# Fitting a nanobody to the strands and tail of a small zinc finger

A binder for this site had to satisfy different kinds of chemistry at close quarters. The target, a small CPxCG-related zinc finger protein from Achromobacter, displayed greasy valines and leucines on its strands, acidic side chains right beside them, and a polar tail beyond. Covering the grease risked burying a charge with no partner.

The target sequence: MATCNDCSAIEPDKRGAAGHPHLVSLGEVRSMEAARKGARQELFVCARCDTEWEYTHDKRDETAGWRRVQPAREHTRG

The starting nanobody: DVQLQESGGGLVQAGGSLRLSCAASGSLLSFKRVGWWRQAPGKEREFVARINSRGDTLLADSVKGRFTISIDSAENTLALQMNRLKPEDTAVYYCFALREELYWGQGTQVTVSS

Folding the sequences together gives this model.
Amino acid sequence: MATCNDCSAIEPDKRGAAGHPHLVSLGEVRSMEAARKGARQELFVCARCDTEWEYTHDKRDETAGWRRVQPAREHTRG
Amino acid sequence: DVQLQESGGGLVQAGGSLRLSCAASGSLLSFKRVGWWRQAPGKEREFVARINSRGDTLLADSVKGRFTISIDSAENTLALQMNRLKPEDTAVYYCFALREELYWGQGTQVTVSS
Repeated sequence: MATCNDCSAIEPDKRGAAGHPHLVSLGEVRSMEAARKGARQELFVCARCDTEWEYTHDKRDETAGWRRVQPAREHTRG
Repeated sequence: DVQLQESGGGLVQAGGSLRLSCAASGSLLSFKRVGWWRQAPGKEREFVARINSRGDTLLADSVKGRFTISIDSAENTLALQMNRLKPEDTAVYYCFALREELYWGQGTQVTVSS
């Protein structure tokens, strides 16, 4: 599926970069690595183009911020 | 509007299992994403798992290897199989469905005792 213009405009890997109004939060994502750093992550999906994003909240990392979720991790066995 | 109804919650001992179900008023396969959140008292809601219309799944790292998400298209139900439950899994679990807007149900309580 094609990425919409709003998602294409997101500046990844930049702390504090803006998202856009069509991103819908799917909630906080908890990981041991993020917790150890005092960071937290939130998962979003674009309601228009279905692109998934994580936003990392980490005050000590200027490259935190938006990162597109990699498709290969969608196939997880329980 | 879309109506979602969760079921299957309850009290379980640590190490136990529960299976949550979510029924929808329309076809679950018509949504871009269906999945599960959870929210414990005093905490922000936490993503648990989602499945898209192609069957691709994503599970939060905190539940990988213990939880499985699936759609039963014949029953039109979304399921969350929760194994090796821990006290930190205690929360109200909500199913959600995303089309153009995000819909969610009333929630079902899962309590895991130590």

Every structure and outcome here was computed, and none was measured in an assay. Residues are numbered sequentially along each chain, without an antibody numbering scheme. Each variant was compared with its parent, the best design up to that point, and swaps always refer to the binder.

## The CDR loops and their polar neighbours

Swapping in D56N, in CDR2, left predicted binding about the same. The aspartate had packed against the target's H75 and hydrogen-bonded to it, while asparagine only grazed it. That contact seemed dispensable, but the parent stayed.

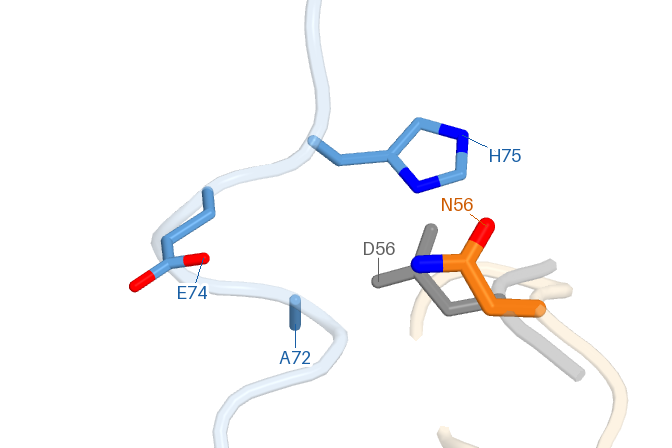
D56N near the target's E74 and H75, with the old side chain gray, the new one orange and target residues blue. The close-ups each come from a single predicted structure, whose polar contacts are dashed; only those that persist from model to model count as bonds in the text.

With K32L introduced in CDR1, predicted affinity fell. Lysine had hydrogen-bonded to the backbone of the target's A47 and rested against D50. Leucine's side chain can donate no hydrogen bond, which may explain why the variant found no reliable pose.

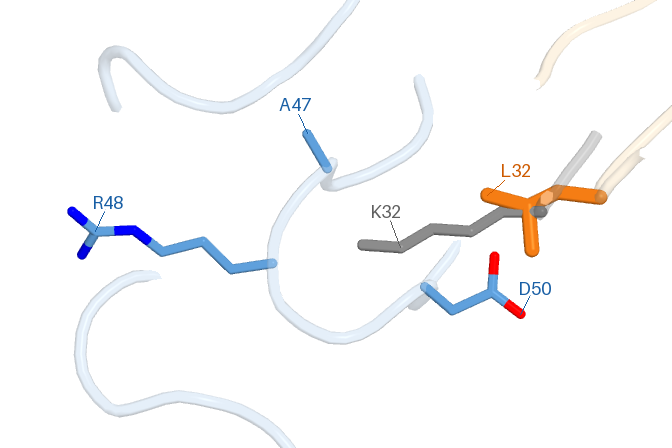
K32L beside the target's A47, R48 and D50.

L59K, in CDR2, seemed not to matter for predicted binding. Leucine had made no lasting contact, and lysine formed a salt bridge with the target's E74. Exposed ion pairs often barely repay the water they displace, perhaps the case here. The swap was not kept.

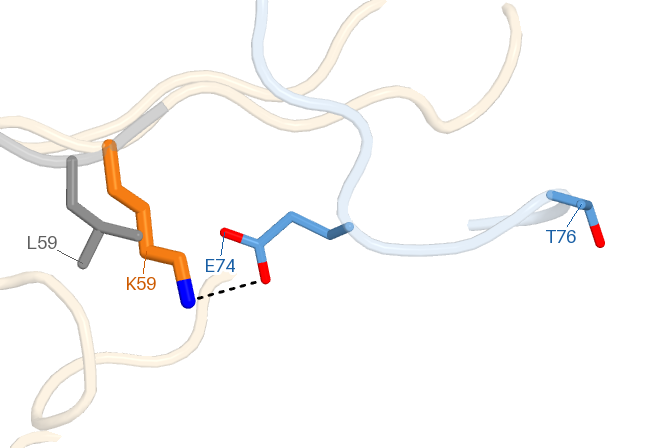
L59K with the target's E74 and T76.

Versus the parent, K32D+L102M was predicted to be the weaker binder. Its placement became uncertain, leaving in doubt both K32's contacts and the packing of CDR3's L102 on the target's V24. An aspartate near the target's D50 could be repelled, but the pair did not reveal which swap was responsible.

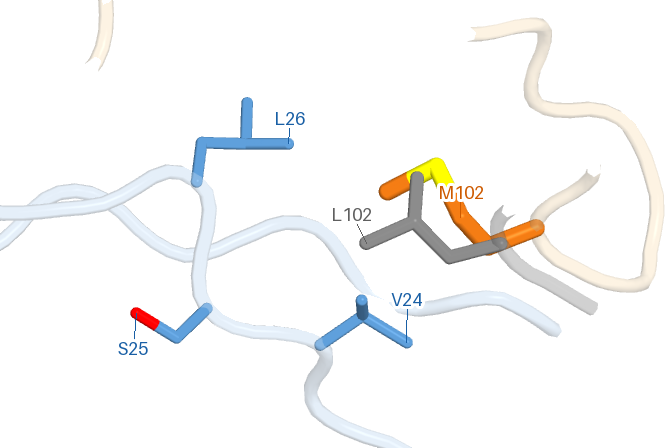
L102M beside the target's V24, S25 and L26.

Introducing D56R gave looser binding in the model. The aspartate's contact with the target's H75 was gone and no dependable pose emerged. Since asparagine had given up the same hydrogen bond harmlessly, arginine's bulky head may have been the problem.

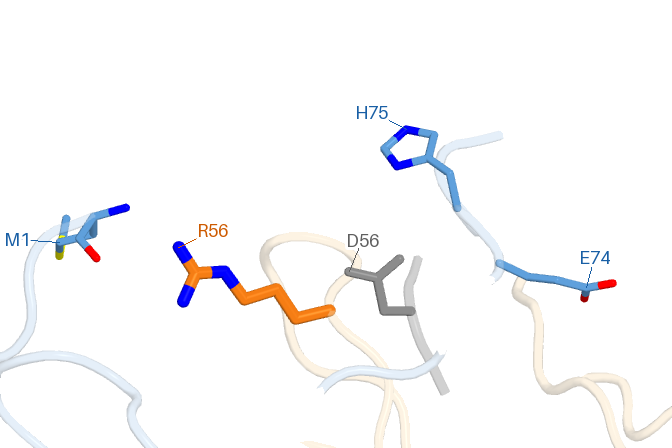
D56R near the target's E74 and H75.

Next came L58Q, in CDR2, which hurt predicted binding. Leucine had only brushed the target's L43, E52 and E74, yet with glutamine the complex could not be placed with confidence. Such light contacts did not explain the loss.

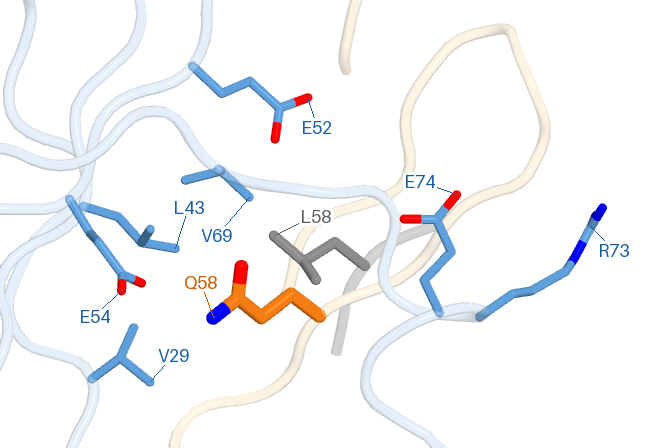
L58Q among the target's L43, E52, R73 and E74.

## Facing the tail and the turn at D50

Swapping in T57R, in CDR2, made a stronger predicted binder. Threonine had hydrogen-bonded to the backbone of the target's T76, whereas arginine held no steady contact. Elsewhere, the binder's L98 gained packing on V24 and its K32 stopped packing on D50. These shifts offered no clear explanation, but T57R became the parent.

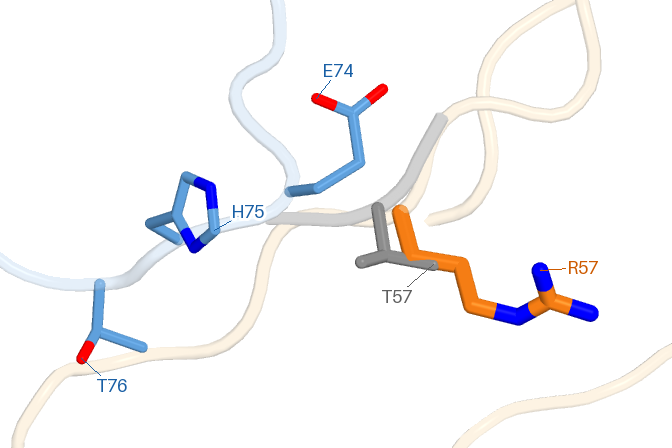
T57R alongside the target's E74, H75 and T76.

With K32R introduced, computed affinity held steady. Arginine preserved the hydrogen bond to the backbone of the target's A47 and added packing and a salt bridge with D50. Either long, basic side chain apparently suited this spot, and the parent kept its lysine.

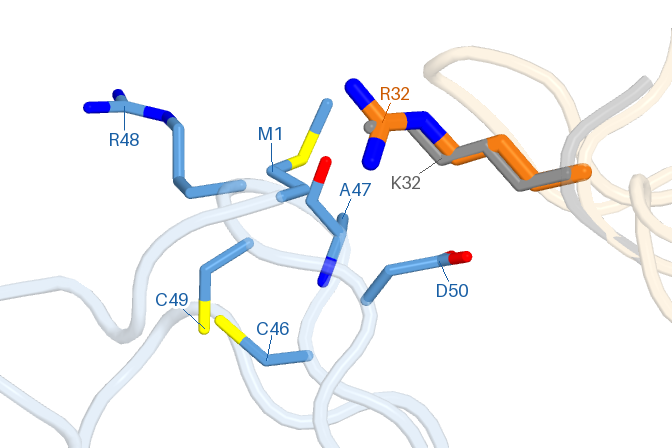
K32R with the target's A47, R48 and D50.

S53T, in CDR2, seemed to hurt predicted binding. Serine had just reached the target's D50, and threonine made no consistent contact. Its extra methyl might have disturbed the loop, though the contacts left the cause open.

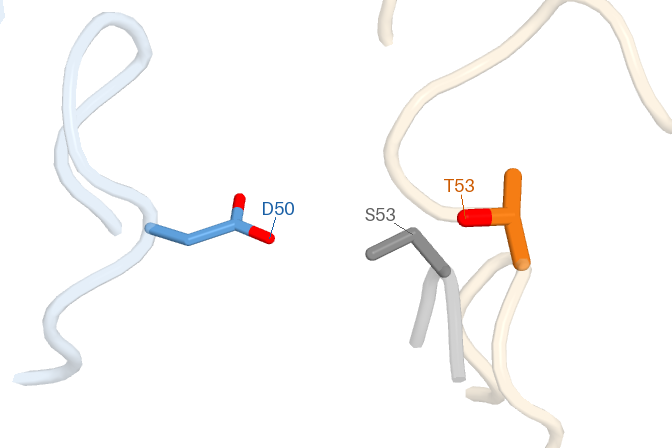
S53T near the target's D50.

## Across the target's strands

Versus the parent, the F96Y variant was predicted to be a far weaker binder. The CDR3 phenylalanine had packed on the target's L26, as had framework residues W37 and F47. Tyrosine yielded no trustworthy pose, plausibly because it pushed a hydroxyl into this greasy cluster without a partner.

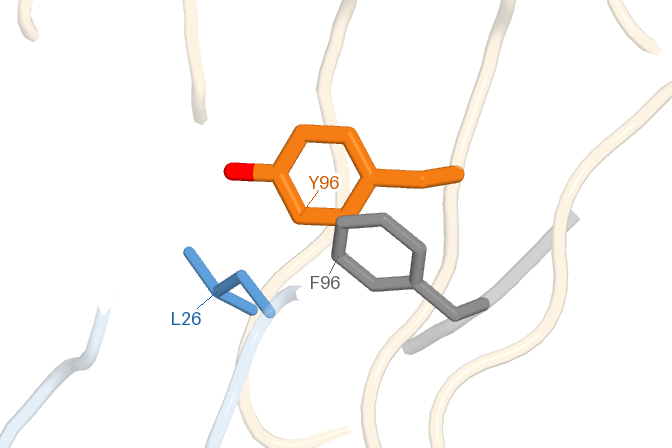
F96Y against the target's L26.

Introducing R50K, in CDR2, gave much looser modelled binding. Arginine had formed a salt bridge with the target's E52. Lysine kept the charge but produced no settled pose, suggesting that reach or shape counted.

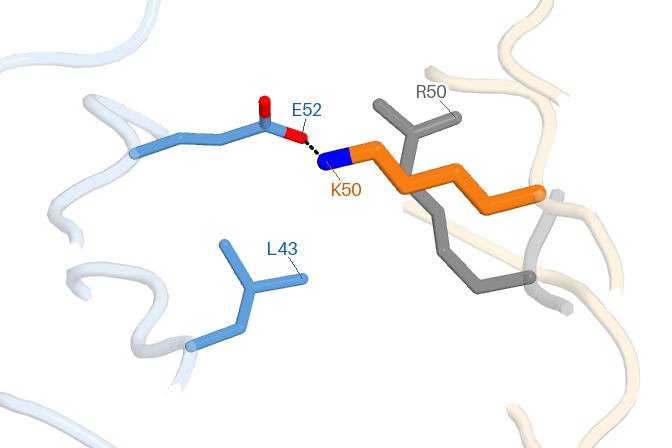
R50K with the target's L43 and E52.

Then came L102Y, which badly hurt predicted binding. Leucine had sat against the target's V24, and tyrosine left the docking uncertain. A large, rigid ring with a polar tip may have fitted poorly against that small hydrophobic side chain.

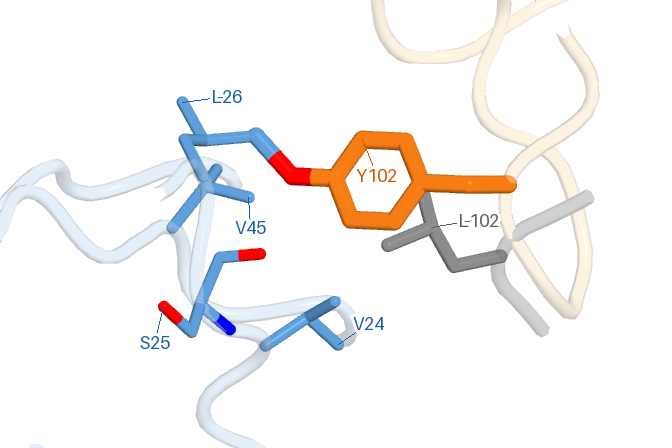
L102Y near the target's V24, L26 and V45.

Swapping in R50Y left an equally good predicted binder. Tyrosine traded the salt bridge for a hydrogen bond to the target's E52 and packed on both E52 and L26. Positive charge therefore looked optional: arginine and tyrosine share a flat group and a far-reaching donor, a combination lysine lacks. The parent retained R50.

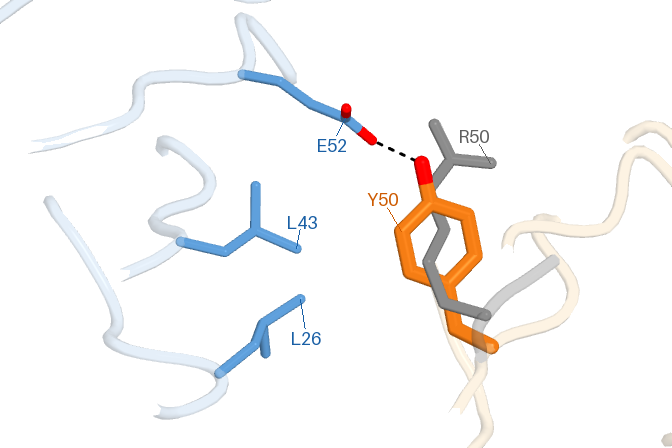
R50Y with the target's L26, L43 and E52.

With L102H introduced, predicted affinity fell steeply. Leucine's packing on the target's V24 again gave way to an unreliable pose. Histidine is smaller than tyrosine, so polarity or ring shape seemed a likelier shared fault than size alone.

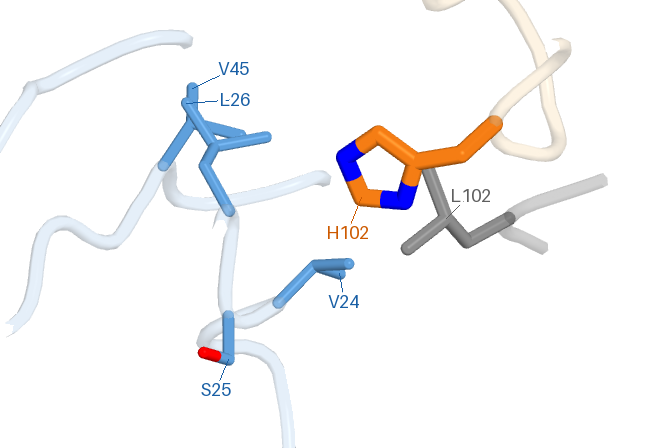
L102H near the target's V24, L26 and V45.

## CDR1 between V45 and the acidic pair

R33P seemed to help predicted binding. Arginine had packed on the target's V45 and E52, hydrogen-bonded to the D50 backbone and formed salt bridges with both acids. Proline kept only the V45 packing. Meanwhile the binder's K32 regained packing on D50 but lost its bond to A47, and L98 left V24.

Proline may have stiffened the loop or spared the cost of stripping water from arginine, although the contacts alone did not account for the gain. R33P joined T57R in the parent.

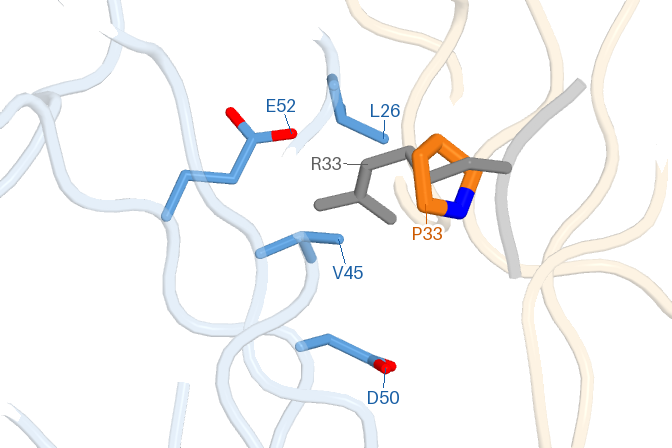
R33P among the target's V45, D50 and E52.

Versus that parent, P33D was predicted to bind far more weakly. Aspartate gave up the packing on the target's V45 and put negative charge close to D50 and E52. Repulsion probably outweighed the return of the bond from the binder's K32 to the A47 backbone, and proline stayed.

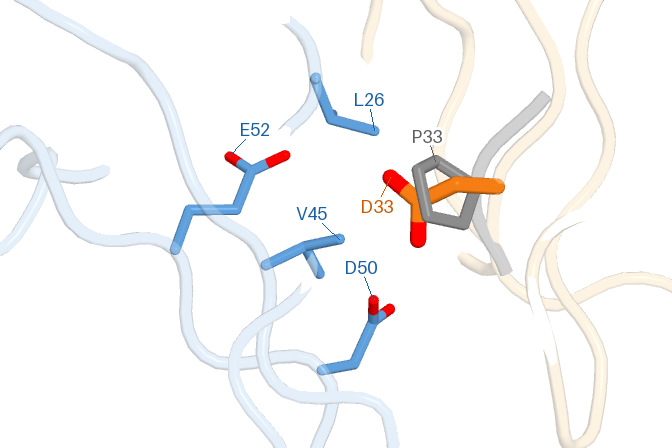
P33D among the target's V45, D50 and E52.

## CDR1, CDR2 and the tail

Introducing K32R+D56K gave tighter predicted binding, and both swaps were carried forward. R32 held on to the packing and salt bridge that lysine now made with the target's D50, and added the hydrogen bond to A47's backbone. K56 packed on E74 and T76 in place of aspartate's contact with H75.

Nearby, the binder's R50 gained a salt bridge and N52 a hydrogen bond with E74, and R57 paired backbone to backbone with H75, while F47 lost packing on G27. K32R had been neutral in an earlier parent, but D56K was never tried alone, so neither swap could take sole credit.

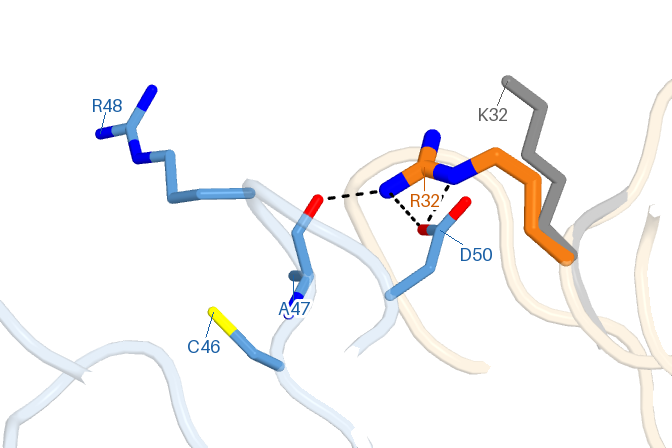
K32R beside the target's A47, R48 and D50.

Consider K56Q, which hurt predicted binding. Glutamine scarcely reached the target's E74 and lost the packing on T76. The binder's N52 let go of E74, and R57 lost its hydrogen bonds to the H75 and T76 backbone. Lysine thus seemed to help hold the tail against CDR2, though arginine's earlier result suggested that charge alone was not enough. K56 remained.

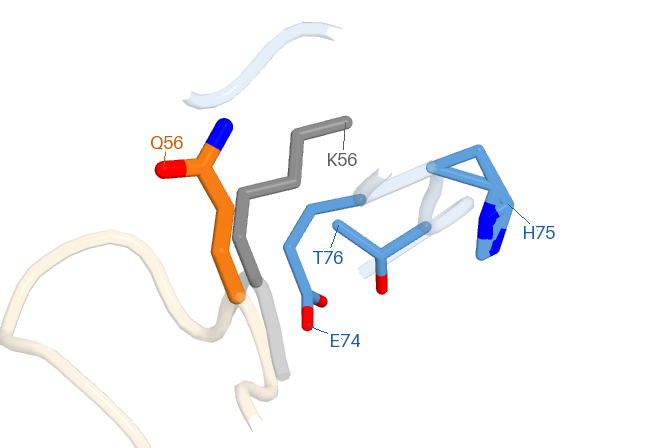
K56Q alongside the target's E74, H75 and T76.

## What this target asks for

The best design carried K32R+R33P+D56K+T57R and was predicted to bind far better than the start, with a confidently modelled interface.

Its sequence: DVQLQESGGGLVQAGGSLRLSCAASGSLLSFRPVGWWRQAPGKEREFVARINSRGKRLLADSVKGRFTISIDSAENTLALQMNRLKPEDTAVYYCFALREELYWGQGTQVTVSS

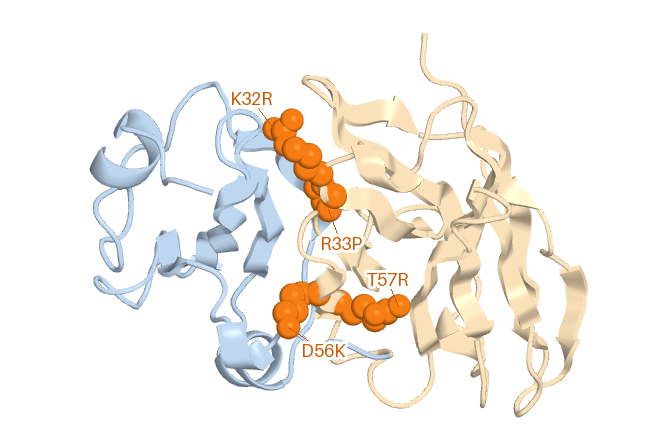
The final complex, with the target pale blue, the binder pale orange and side chains that differ from the start as orange spheres.

The predictions favored a hydrophobic core: the binder's W37, F47 and F96 on the target's L26, L98 on V45 and A47, and L102 on V24. Polar rings were best avoided at 96 and 102. Framework residues R45 and F47 also hydrogen-bonded backbone to backbone with the target's E28, though neither was varied.

Around the target's D50 and E52, the models preferred arginine or lysine at binder position 32, proline at 33, and arginine or tyrosine at 50. They disfavored leucine at 32, aspartate at 33, lysine at 50 and threonine in place of S53.

Along the tail, they favored lysine at binder position 56 over glutamine, arginine at 57, which finally packed on the target's T76, R77 and G78, and leucine at 58 against R73. Throughout, fit appeared to count for more than added salt bridges, which by themselves did not improve predicted binding.